# Mutating an antibody Fv against a bacterial transposase

The binder covered a patch of loops and short stretches of strand on a bacterial transposase. This surface offered positively charged lysine and arginine side chains, a histidine, exposed backbone, and nonpolar methionine, leucine and isoleucine side chains. Every structure and every verdict on binding here came from computation, not from experiment.

The target sequence, possibly a single domain of the protein: MDIELVRYLLPEGVLDYFEIVSHQSSEGKVHFYLEEKNVLPKEHQTELAHSKGFLPEITVEDFPLRGKSVLLHIKRRRWTLMDTGKIIKRDWGLIAKGTRITSEFASFLKGIA

The starting antibody Fv: VH: QVQLQESGPGLVKPSETLSLTCTVSGFSVSDANWHWVRQAPGKGLEWLGVIDSDGDTYYNTPFTSRLTISVDTSKNQFSLKLSSVTAADTAVYYCARFYGATLDHWGQGTLVTVSS VL: EIVLTQSPDFQSVTPKEKVTITCRASQSVENILHWYQQKPDQSPKLLIKHATTLLSGIPSRFSGSGSGTDFTLTINSLEAEDAATYYCQQDYKDPITFGQGTKLEIK

Modelled complex:
């Protein structure tokens, strides 16, 4: 899959934070499976942490392409700070202020549908 | 010094809810992650779940429908409720602190027997 | 879930001898692997964190090694008080899992 071409098909800025791990096409639908990159949130980048896996997958129906529904299956990541053991997650509200990700999409990534 | 102590009924009837409380002293319950682990007689350790410092819970797969972990910050305690118990839930139940990226302090454990 | 398999399940050992216990993970846990000692009727006690780091107050005869999938707990010159069950534990990924345990007895 040509990732440069796919970038135009996905919400603005999503591939800055997520990678496509698989995709499939079926009757009237295109499915993208996205996992959050293992890059610590900016406010924690000076801390030692390791990925603790993902939050439950959420599904977003994006704008239709040529009459096909586009479904984004998104796995957001968790990290453990090694000094305290605290579980951290990216603050998508903060991200929407300083990046190309829209506030509507950031709200969905926070789990406020 | 940090101390954890489990409390609750030692005998629970089948189909009822097992309810335990862990009292934390020497440390704020708001500042760490709090785990429940159990051990059936003569068996190994089985992780049940955790409540993190944000109040989010993560449960081991066999328990997702029956387990509730909660925190009471005013009493500096956290609790376990396990519904619909059977004899297979008979075990010593431990509470533990996850801090410094390890389970570094454990309670003494409390035996809960599920029997008619 | 990540399965931790310990070896051996049981070992009867003579004091002052070297004891080696292994833990194999079904997938990499990097160094996020810990070792516990549990004596009869007691709660588990953390001995070694992150594969190799000995906790304060734990005798220097205990050591840990390994990374990825293969880990070893070593007791150099076994003492009588080391008779216990030993568990490895990973928290690299939920659910947290423990090895099945290795019981050490003194001959």
């Amino acid at each position: 899959m040509d990732i440069e071409l796919v970038r135009y098909l996905l919400p603005e800025g999503v591939l800055d934070y997520f990678e496509i791990v698989s995709h499939q096409s079926s009757e009237g639908k295109v499915h993208f499976y996205l996992e959050e990159k293992n890059v610590l949130p900016k406010e924690h980048q000076t801390e030692l942490a390791h990925s603790k896996g993902f939050l439950p997958e959420i599904t977003v129906e994006d704008f239709p392409l040529r009459g096909k529904s586009v479904l984004l299956h998104i796995k957001r990541r968790r990290w453990t700070l090694m000094d305290t053991g605290k579980i951290i997650k990216r603050d998508w509200g903060l991200i929407a202020k300083g990046t190309r990700i829209t506030s509507e999409f950031a709200s969905f990534l926070k789990g406020i549908a | 010094q940090v101390q954890l102590q489990e409390s609750g009924p030692g005998l629970v009837k089948p189909s009822e809810t097992l309810s335990l409380t862990c009292t934390v002293s020497g440390f704020s319950v708001s500042d760490a992650n709090w785990h429940w682990v159990r051990q059936a007689p003569g068996k190994g350790l089985e992780w049940l779940g955790v409540i993190d410092s944000d109040g989010d819970t993560y449960y081991n797969t066999p328990f997702t429908s029956r387990l509730t972990i909660s925190v009471d910050t005013s009493k500096n305690q956290f609790s376990l409720k396990l519904s619909s118990v059977t004899a297979a839930d008979t075990a010593v139940y431990y509470c533990a602190r996850f801090y410094g990226a390890t389970l570094d302090h454990w309670g003494q454990g409390t035996l809960v027997t599920v029997s008619s | 879930e990540i399965v931790l398999t310990q070896s051996p399940d049981f070992q009867s050992v003579t004091p002052k001898e070297k004891v080696t216990i292994t833990c194999r993970a079904s997938q990499s846990v990097e160094n996020i692997l810990h070792w516990y000692q549990q004596k009869p009727d007691q709660s588990p006690k953390l001995l070694i964190k992150h594969a190799t780091t000995l906790l304060s107050g734990i005798p220097s005869r205990f050591s840990g090694s390994g990374s990825g999938t293969d880990f070893t707990l070593t007791i150099n010159s076994l003492e009588a008080e080391d008779a216990a069950t030993y568990y490895c534990q990973q928290d690299y990924k939920d659910p947290i899992t423990f090895g099945q345990g290795t019981k050490l007895e003194i001959k």

Binder residues carry H: for the heavy chain or L: for the light chain, and target residues have no prefix. Numbering runs sequentially along each chain, not by an antibody scheme. Each mutant was made from and compared with the template, meaning the best design up to that point.

In the starting model, H:Asp52 and H:Asp56 formed salt bridges with Lys89, while L:Asp94 paired with Lys52 and Arg78. CDR-H3 lay along Met82, Thr84 and Gly85, and L:Ile32 and L:Tyr92 rested against His50.

## Mutant 1

Proline in place of H:Ser53, tyrosine in place of H:Gly100, leucine in place of L:Ile32 and glutamate in place of L:Lys93 together left predicted affinity about the same. In CDR-H3, the tyrosine lay against Thr84 and Gly85 and hydrogen-bonded to both backbones, where glycine had bonded only to Thr84. The leucine kept His50 but lost Met82, the proline made no lasting contact, and the glutamate only grazed Gly53 and Phe54.

The binder also shifted, moving H:Phe98 from Gly85 to Lys52 and taking H:Tyr58 off Arg78. Gains and losses may have cancelled, and the starting design remained the template.

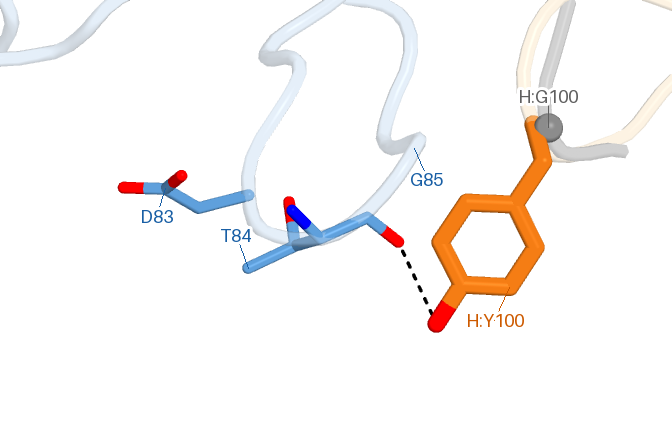
Tyrosine (orange) in place of H:Gly100 (gray) is shown beside target Asp83, Thr84 and Gly85 (blue), with the old binder laid onto the new pose. In every panel, a dashed line is a polar contact in that particular model; the text follows the consensus of the predictions, so the two can differ.

## Mutant 2

Aspartate in place of L:Ile96, in CDR-L3, was predicted to strengthen binding. The isoleucine had only brushed Lys52, whereas the aspartate formed a salt bridge with it. Giving that positive charge another acidic partner probably explained the gain. Elsewhere, L:Asp94 settled against Lys52, H:Ala101 traded Met82 for a backbone hydrogen bond with Thr84, and H:Asn33 lost its bond to Gly85. This mutant became the template.

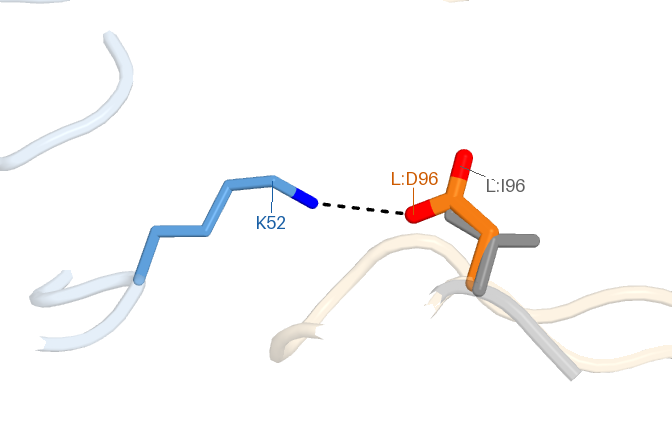
Aspartate in place of L:Ile96 is shown with target Lys52.

## Mutant 3

With valine in place of H:Tyr58, in CDR-H2, the design ranked better. In the template the tyrosine made only glancing contact with Arg78, but the valine packed against it, suggesting that a compact side chain fitted more easily there. H:Ala101 gained packing with Thr84 and L:Lys93 with Lys52, although H:Gly100 lost its backbone bond to Thr84. The valine was carried forward alongside L:Asp96.

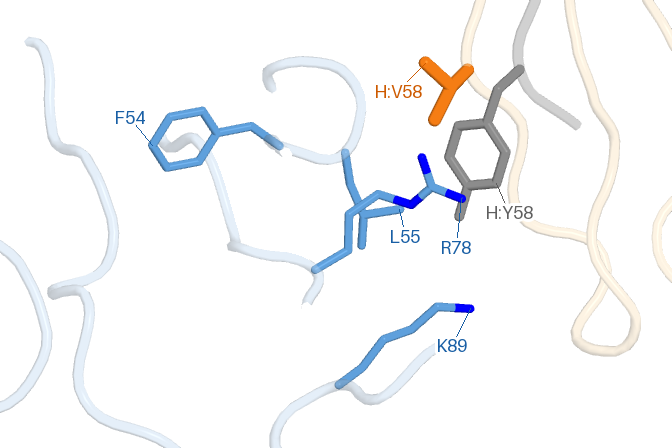
Valine in place of H:Tyr58 is shown among target Phe54, Leu55, Arg78 and Lys89.

## Mutant 4

Lysine in place of H:Gly100, in CDR-H3, was expected neither to help nor to hurt. Both residues merely skimmed Thr84, so the long, charged side chain apparently found no new partner. The template kept its glycine.

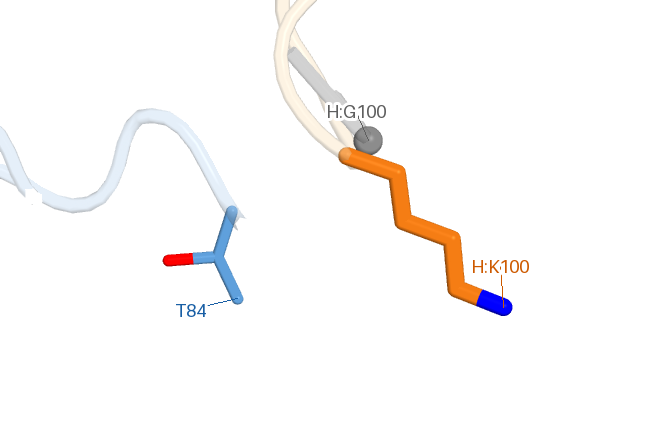
Lysine in place of H:Gly100 is shown next to target Thr84.

## Mutant 5

Tryptophan in place of H:Asp54, in CDR-H2, was predicted to diminish binding. The template's aspartate formed a salt bridge with Lys89. The tryptophan instead lay against Ile87 and Lys89 and hydrogen-bonded to the Ile87 backbone, while H:Asp52 lost its own salt bridge to Lys89 and H:Asp56 stopped packing there. The large ring seemed a poor trade for an intact cluster of acids around the lysine, and it was dropped.

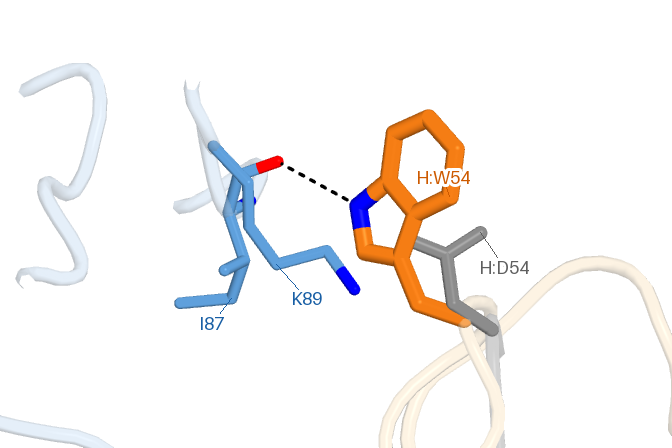
Tryptophan in place of H:Asp54 is shown with target Ile87 and Lys89.

## Mutant 6

With arginine in place of L:Asp94, in CDR-L3, predicted affinity was far lower. The aspartate had formed salt bridges with Lys52 and Arg78, besides packing against Lys52 and sharing a backbone hydrogen bond with it. The mutant could not be placed reliably on the target, so its contacts were unknown. A positive charge facing these basic residues probably turned attraction into repulsion. The template was unchanged.

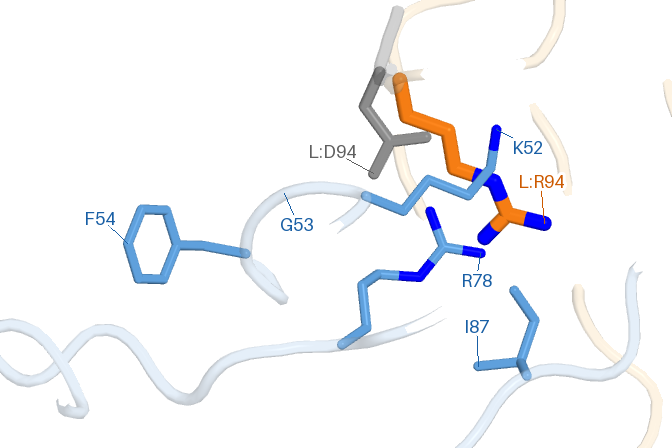
Arginine in place of L:Asp94 is shown near target Lys52, Phe54 and Arg78, with the mutant laid onto the template's pose.

## Mutant 7

Tyrosine in place of L:Asp91, also in CDR-L3, ranked about level with the template. The aspartate had hydrogen-bonded to Lys52 through its backbone, which may explain why its charge was dispensable. The tyrosine packed against Lys52 and Gly85 and bonded to the Gly85 backbone, and H:Asp52 gained a salt bridge with Arg78. These added contacts brought no net predicted benefit, and the mutation was not kept.

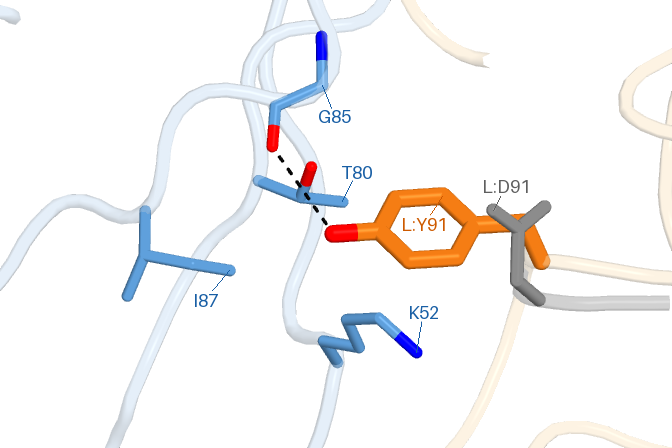
Tyrosine in place of L:Asp91 is shown among target Lys52, Thr80, Gly85 and Ile87.

## Mutant 8

Serine in place of L:Asp94 was predicted to weaken binding greatly. As with arginine, no trustworthy bound arrangement emerged. Serine is small and neutral, so repulsion or crowding could hardly account for both results. The simpler inference was that the carboxylate itself was needed to hold Lys52 and Arg78. The aspartate stayed.

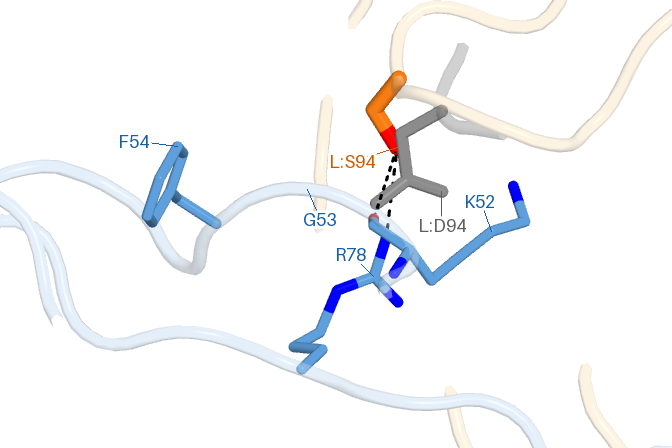
Serine in place of L:Asp94 is shown with target Lys52, Gly53, Phe54 and Arg78.

## Mutant 9

Arginine in place of H:Asp56, in CDR-H2, ranked far worse. The aspartate had rested against Leu55 and Lys89 and formed a salt bridge with the latter. The mutant's position on the target was too uncertain to read contacts from, but a long, positive side chain plausibly both removed the bridge and repelled Lys89. It was discarded.

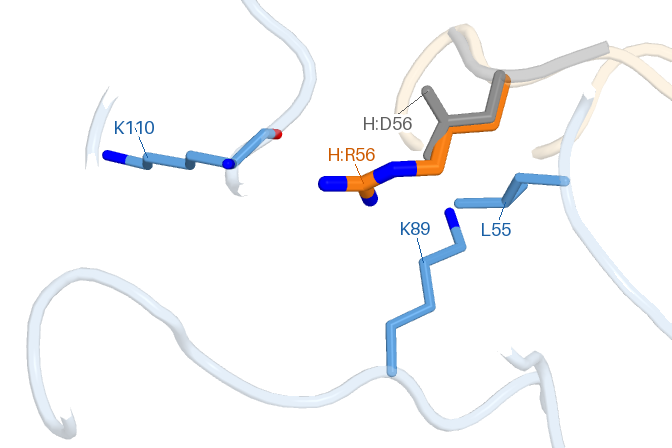
Arginine in place of H:Asp56 is shown near target Leu55, Lys89 and Lys110, with the mutant superimposed on the template's pose.

## Mutant 10

This mutant combined threonine in place of H:Asn33, proline in place of H:Ala101, isoleucine in place of L:Lys93 and valine in place of L:Asp96, and its predicted affinity was lower. In CDR-H1, the threonine firmed up a marginal contact with Ile87. The proline packed against Met82 and Gly85 where alanine had held Thr84, and the backbone bond to Thr84 passed to H:Gly100.

In CDR-L3, the isoleucine met Gly53 instead of Lys52, and the valine gave up the Lys52 salt bridge with nothing in exchange. Given mutant 2, that loss was a likely cause, though the mutations were not separated here. The template stood.

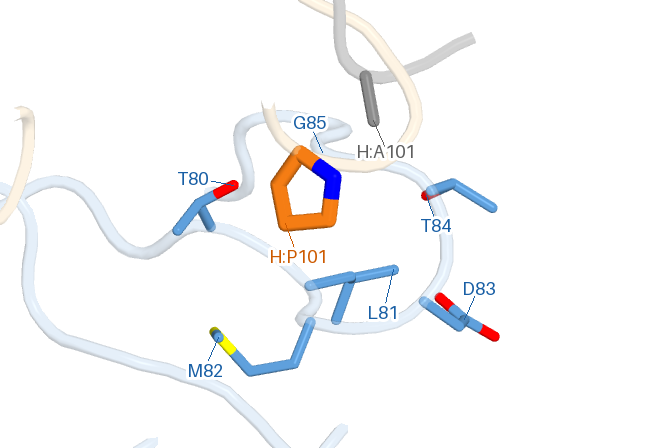
Proline in place of H:Ala101 is shown along the target stretch from Thr80 to Gly85.

## Mutant 11

This mutant combined threonine in place of H:Ser53, lysine in place of H:Gly100, proline in place of H:Ala101 and valine in place of H:Thr102, and it was predicted to boost binding. In CDR-H3, the lysine packed against Thr84 and shared a backbone hydrogen bond with it, where glycine had hardly reached. The proline again exchanged Thr84 for Met82 and Gly85. Positions H:53 and H:102 had no stable target contact before or after.

Around them, H:Asn33 bonded to the Gly85 backbone, H:Asp52 met Ile87 and H:Phe98 reached Thr80, while the light chain gave up some contact with Met82 and Lys52. The loop may have been better seated, but no single mutation could claim the gain: the lysine alone had been neutral, and the proline had appeared in a mutant that ranked worse. The whole set entered the template.

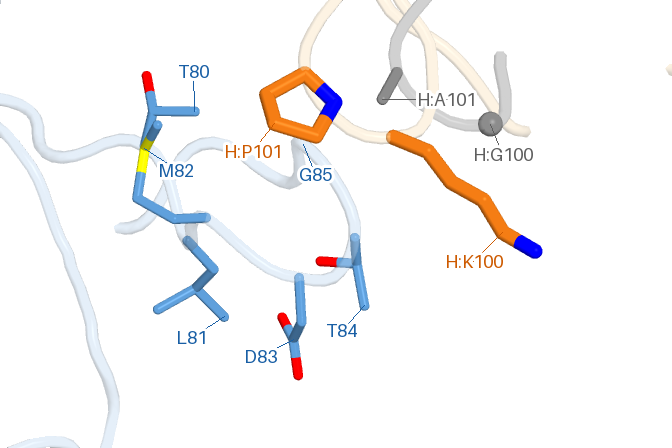
Proline in place of H:Ala101 and lysine in place of H:Gly100 are shown beside target Thr80 through Gly85.

## Mutant 12

Together, aspartate in place of H:Asn33, asparagine in place of H:Asp56, histidine in place of H:Tyr99 and phenylalanine in place of L:Tyr92 were expected to hurt binding badly. H:Asp33 lost the hydrogen bond to Gly85, H:Asn56 kept Leu55 but lost Lys89, and H:His99 lost a faint contact with Thr84. L:Phe92 preserved the His50 contacts and added Met82.

Heavy-chain packing against Thr84, Gly85 and Ile87 also thinned. The missing Lys89 salt bridge was a plausible contributor, consistent with mutant 9, but its share could not be isolated. None of these mutations was retained.

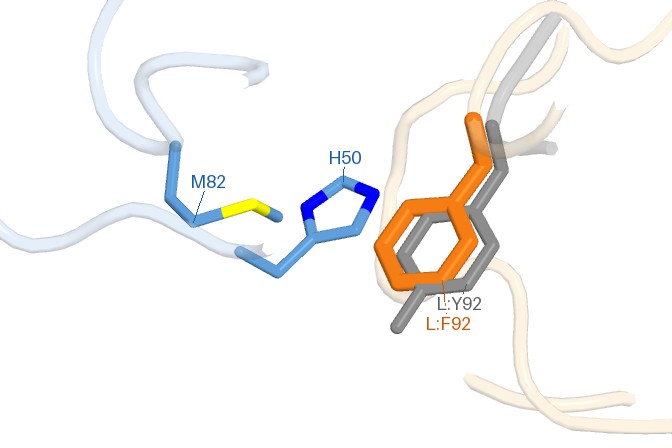
Phenylalanine in place of L:Tyr92 is shown with target His50 and Met82, with the old binder laid onto the new pose.

## Mutant 13

With valine in place of L:Ile32, in CDR-L1, predicted affinity was much lower. The isoleucine had packed against His50, whereas valine, one carbon shorter, only grazed Met82. Across the interface, CDR-H3 lost packing with Thr80, Met82 and Thr84. Reaching His50 may have helped to seat the whole binder, a reading that fitted mutant 1, whose leucine still reached it. The template kept isoleucine.

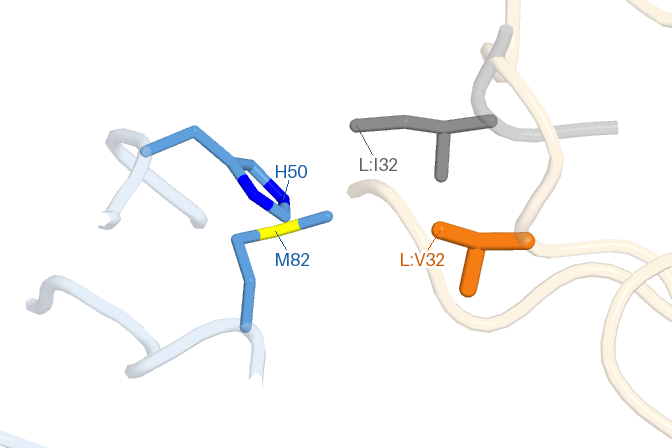
Valine in place of L:Ile32 is shown beside target His50 and Met82.

## Mutant 14

A design with arginine in place of H:Asp52, tryptophan in place of H:Tyr99, asparagine in place of H:Lys100 and glutamate in place of L:Asp91 ranked far worse. In the template, H:Asp52 touched Ile87 and paired with Lys89, H:Lys100 held Thr84, and the other positions made only marginal contact. The mutant gave no dependable model of the complex. Charge reversal beside Lys89 was a natural suspect, although the other mutations could have contributed, and all were set aside.

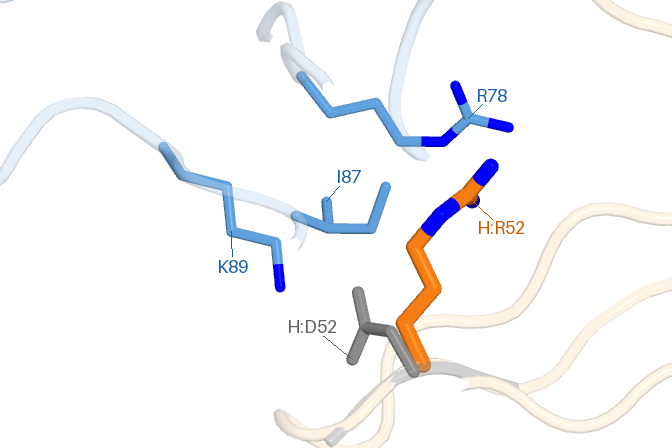
Arginine in place of H:Asp52 is shown near target Arg78, Ile87 and Lys89, with the mutant laid onto the template's pose.

## Mutant 15

Aspartate in place of H:Pro101, in CDR-H3, was predicted to diminish binding sharply. Proline had fitted against Met82 and Gly85, but aspartate made only slight contact with these and with Thr80 and Thr84. L:Tyr92 and L:Asp94 also lost their backbone bonds to His50 and Lys52, respectively. A carboxylate is costly to strip of water, and here it found no positive partner, which probably made it a poor substitute for a nonpolar ring. The proline remained.

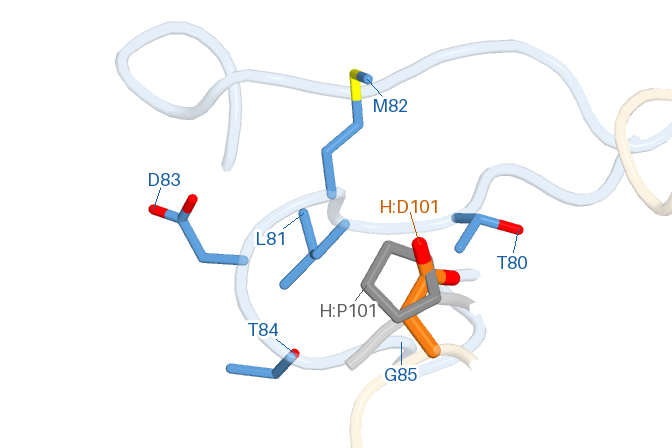
Aspartate in place of H:Pro101 is shown along target Thr80 through Gly85.

## Mutant 16

Tryptophan in place of H:Phe98, in CDR-H3, was expected to hurt binding severely. The phenylalanine had packed against Thr80 and Gly85, whereas the larger ring lay against Gly85 and Ile87. H:Asp52 lost Ile87, and the hydrogen bonds from H:Asn33 to Gly85 and from H:Lys100 to Thr84 disappeared. The extra bulk appeared to displace its neighbours, and phenylalanine was kept.

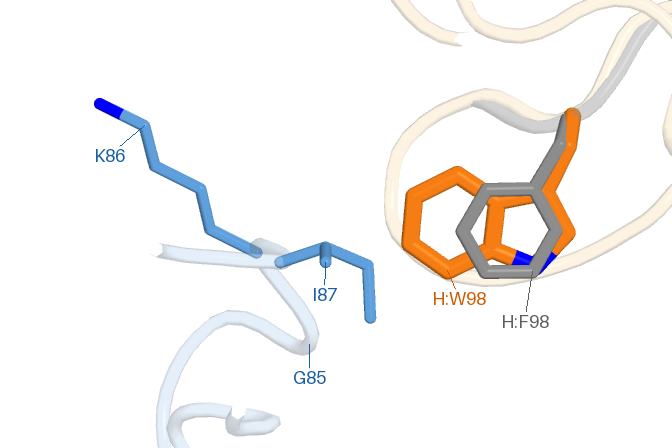
Tryptophan in place of H:Phe98 is shown with target Gly85, Lys86 and Ile87, with the old binder superimposed on the new pose.

## Mutant 17

With aspartate in place of L:Tyr92, in CDR-L3, binding was predicted to weaken greatly. The tyrosine had packed against His50 and hydrogen-bonded to it through the binder backbone. The aspartate still made a hydrogen bond to His50 but lost the packing, and CDR-H3 loosened from Thr80 and Thr84. New light-chain hydrogen bonds to Ser51 and Lys52 did not compensate, suggesting that the ring's broad surface mattered. The mutation was not adopted.

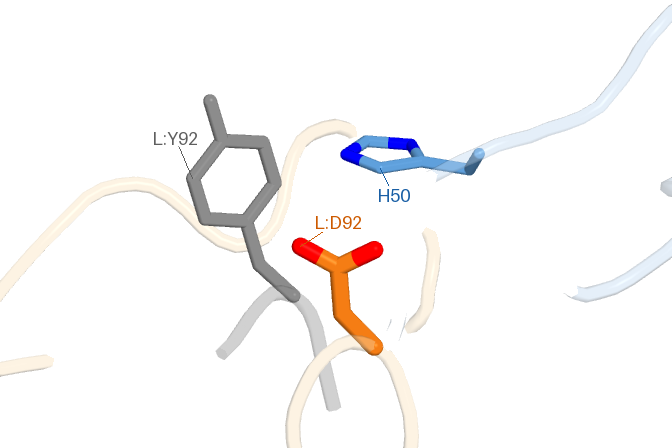
Aspartate in place of L:Tyr92 is shown next to target His50.

## The final design and what the target wanted

The best design overall was mutant 11, which ranked far better than the start. It carried L:Asp96 from mutant 2, H:Val58 from mutant 3, and its own H:Thr53, H:Lys100, H:Pro101 and H:Val102. Its interface was predicted with confidence.

The final sequence: VH: QVQLQESGPGLVKPSETLSLTCTVSGFSVSDANWHWVRQAPGKGLEWLGVIDTDGDTVYNTPFTSRLTISVDTSKNQFSLKLSSVTAADTAVYYCARFYKPVLDHWGQGTLVTVSS VL: EIVLTQSPDFQSVTPKEKVTITCRASQSVENILHWYQQKPDQSPKLLIKHATTLLSGIPSRFSGSGSGTDFTLTINSLEAEDAATYYCQQDYKDPDTFGQGTKLEIK

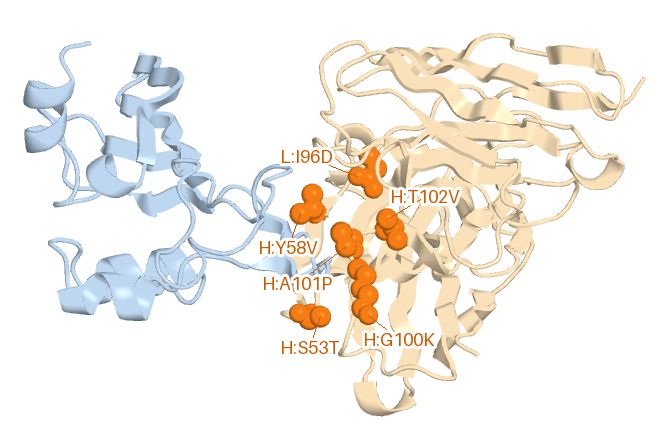
The whole final complex is shown with the target in pale blue, the binder in pale orange and the side chains that differ from the start as orange spheres.

The predictions favored acidic side chains aimed directly at the target's positive charges. Aspartates at H:52, H:54 and H:56 surrounded Lys89, L:Asp94 joined Lys52 to Arg78, and L:Asp96 reinforced the hold on Lys52. Every mutant that removed one of these acids ranked worse, although H:Asp52 was replaced only alongside other mutations.

Elsewhere, they favored uncharged side chains of a fitting size: valine at H:58 against Arg78, phenylalanine at H:98 against Thr80 and Gly85, and proline over aspartate at H:101 against Met82 and Gly85. His50 was well served by a residue as long as isoleucine at L:32 and an aromatic ring at L:92. H:Asn33 and the backbone at H:100 supplied hydrogen bonds to the target's main chain, with no clear side-chain preference at H:100.

The changes to avoid, by these predictions, were neutralizing or reversing the paired acids, adding aspartate where it had no basic partner, shortening L:Ile32 and enlarging H:Phe98.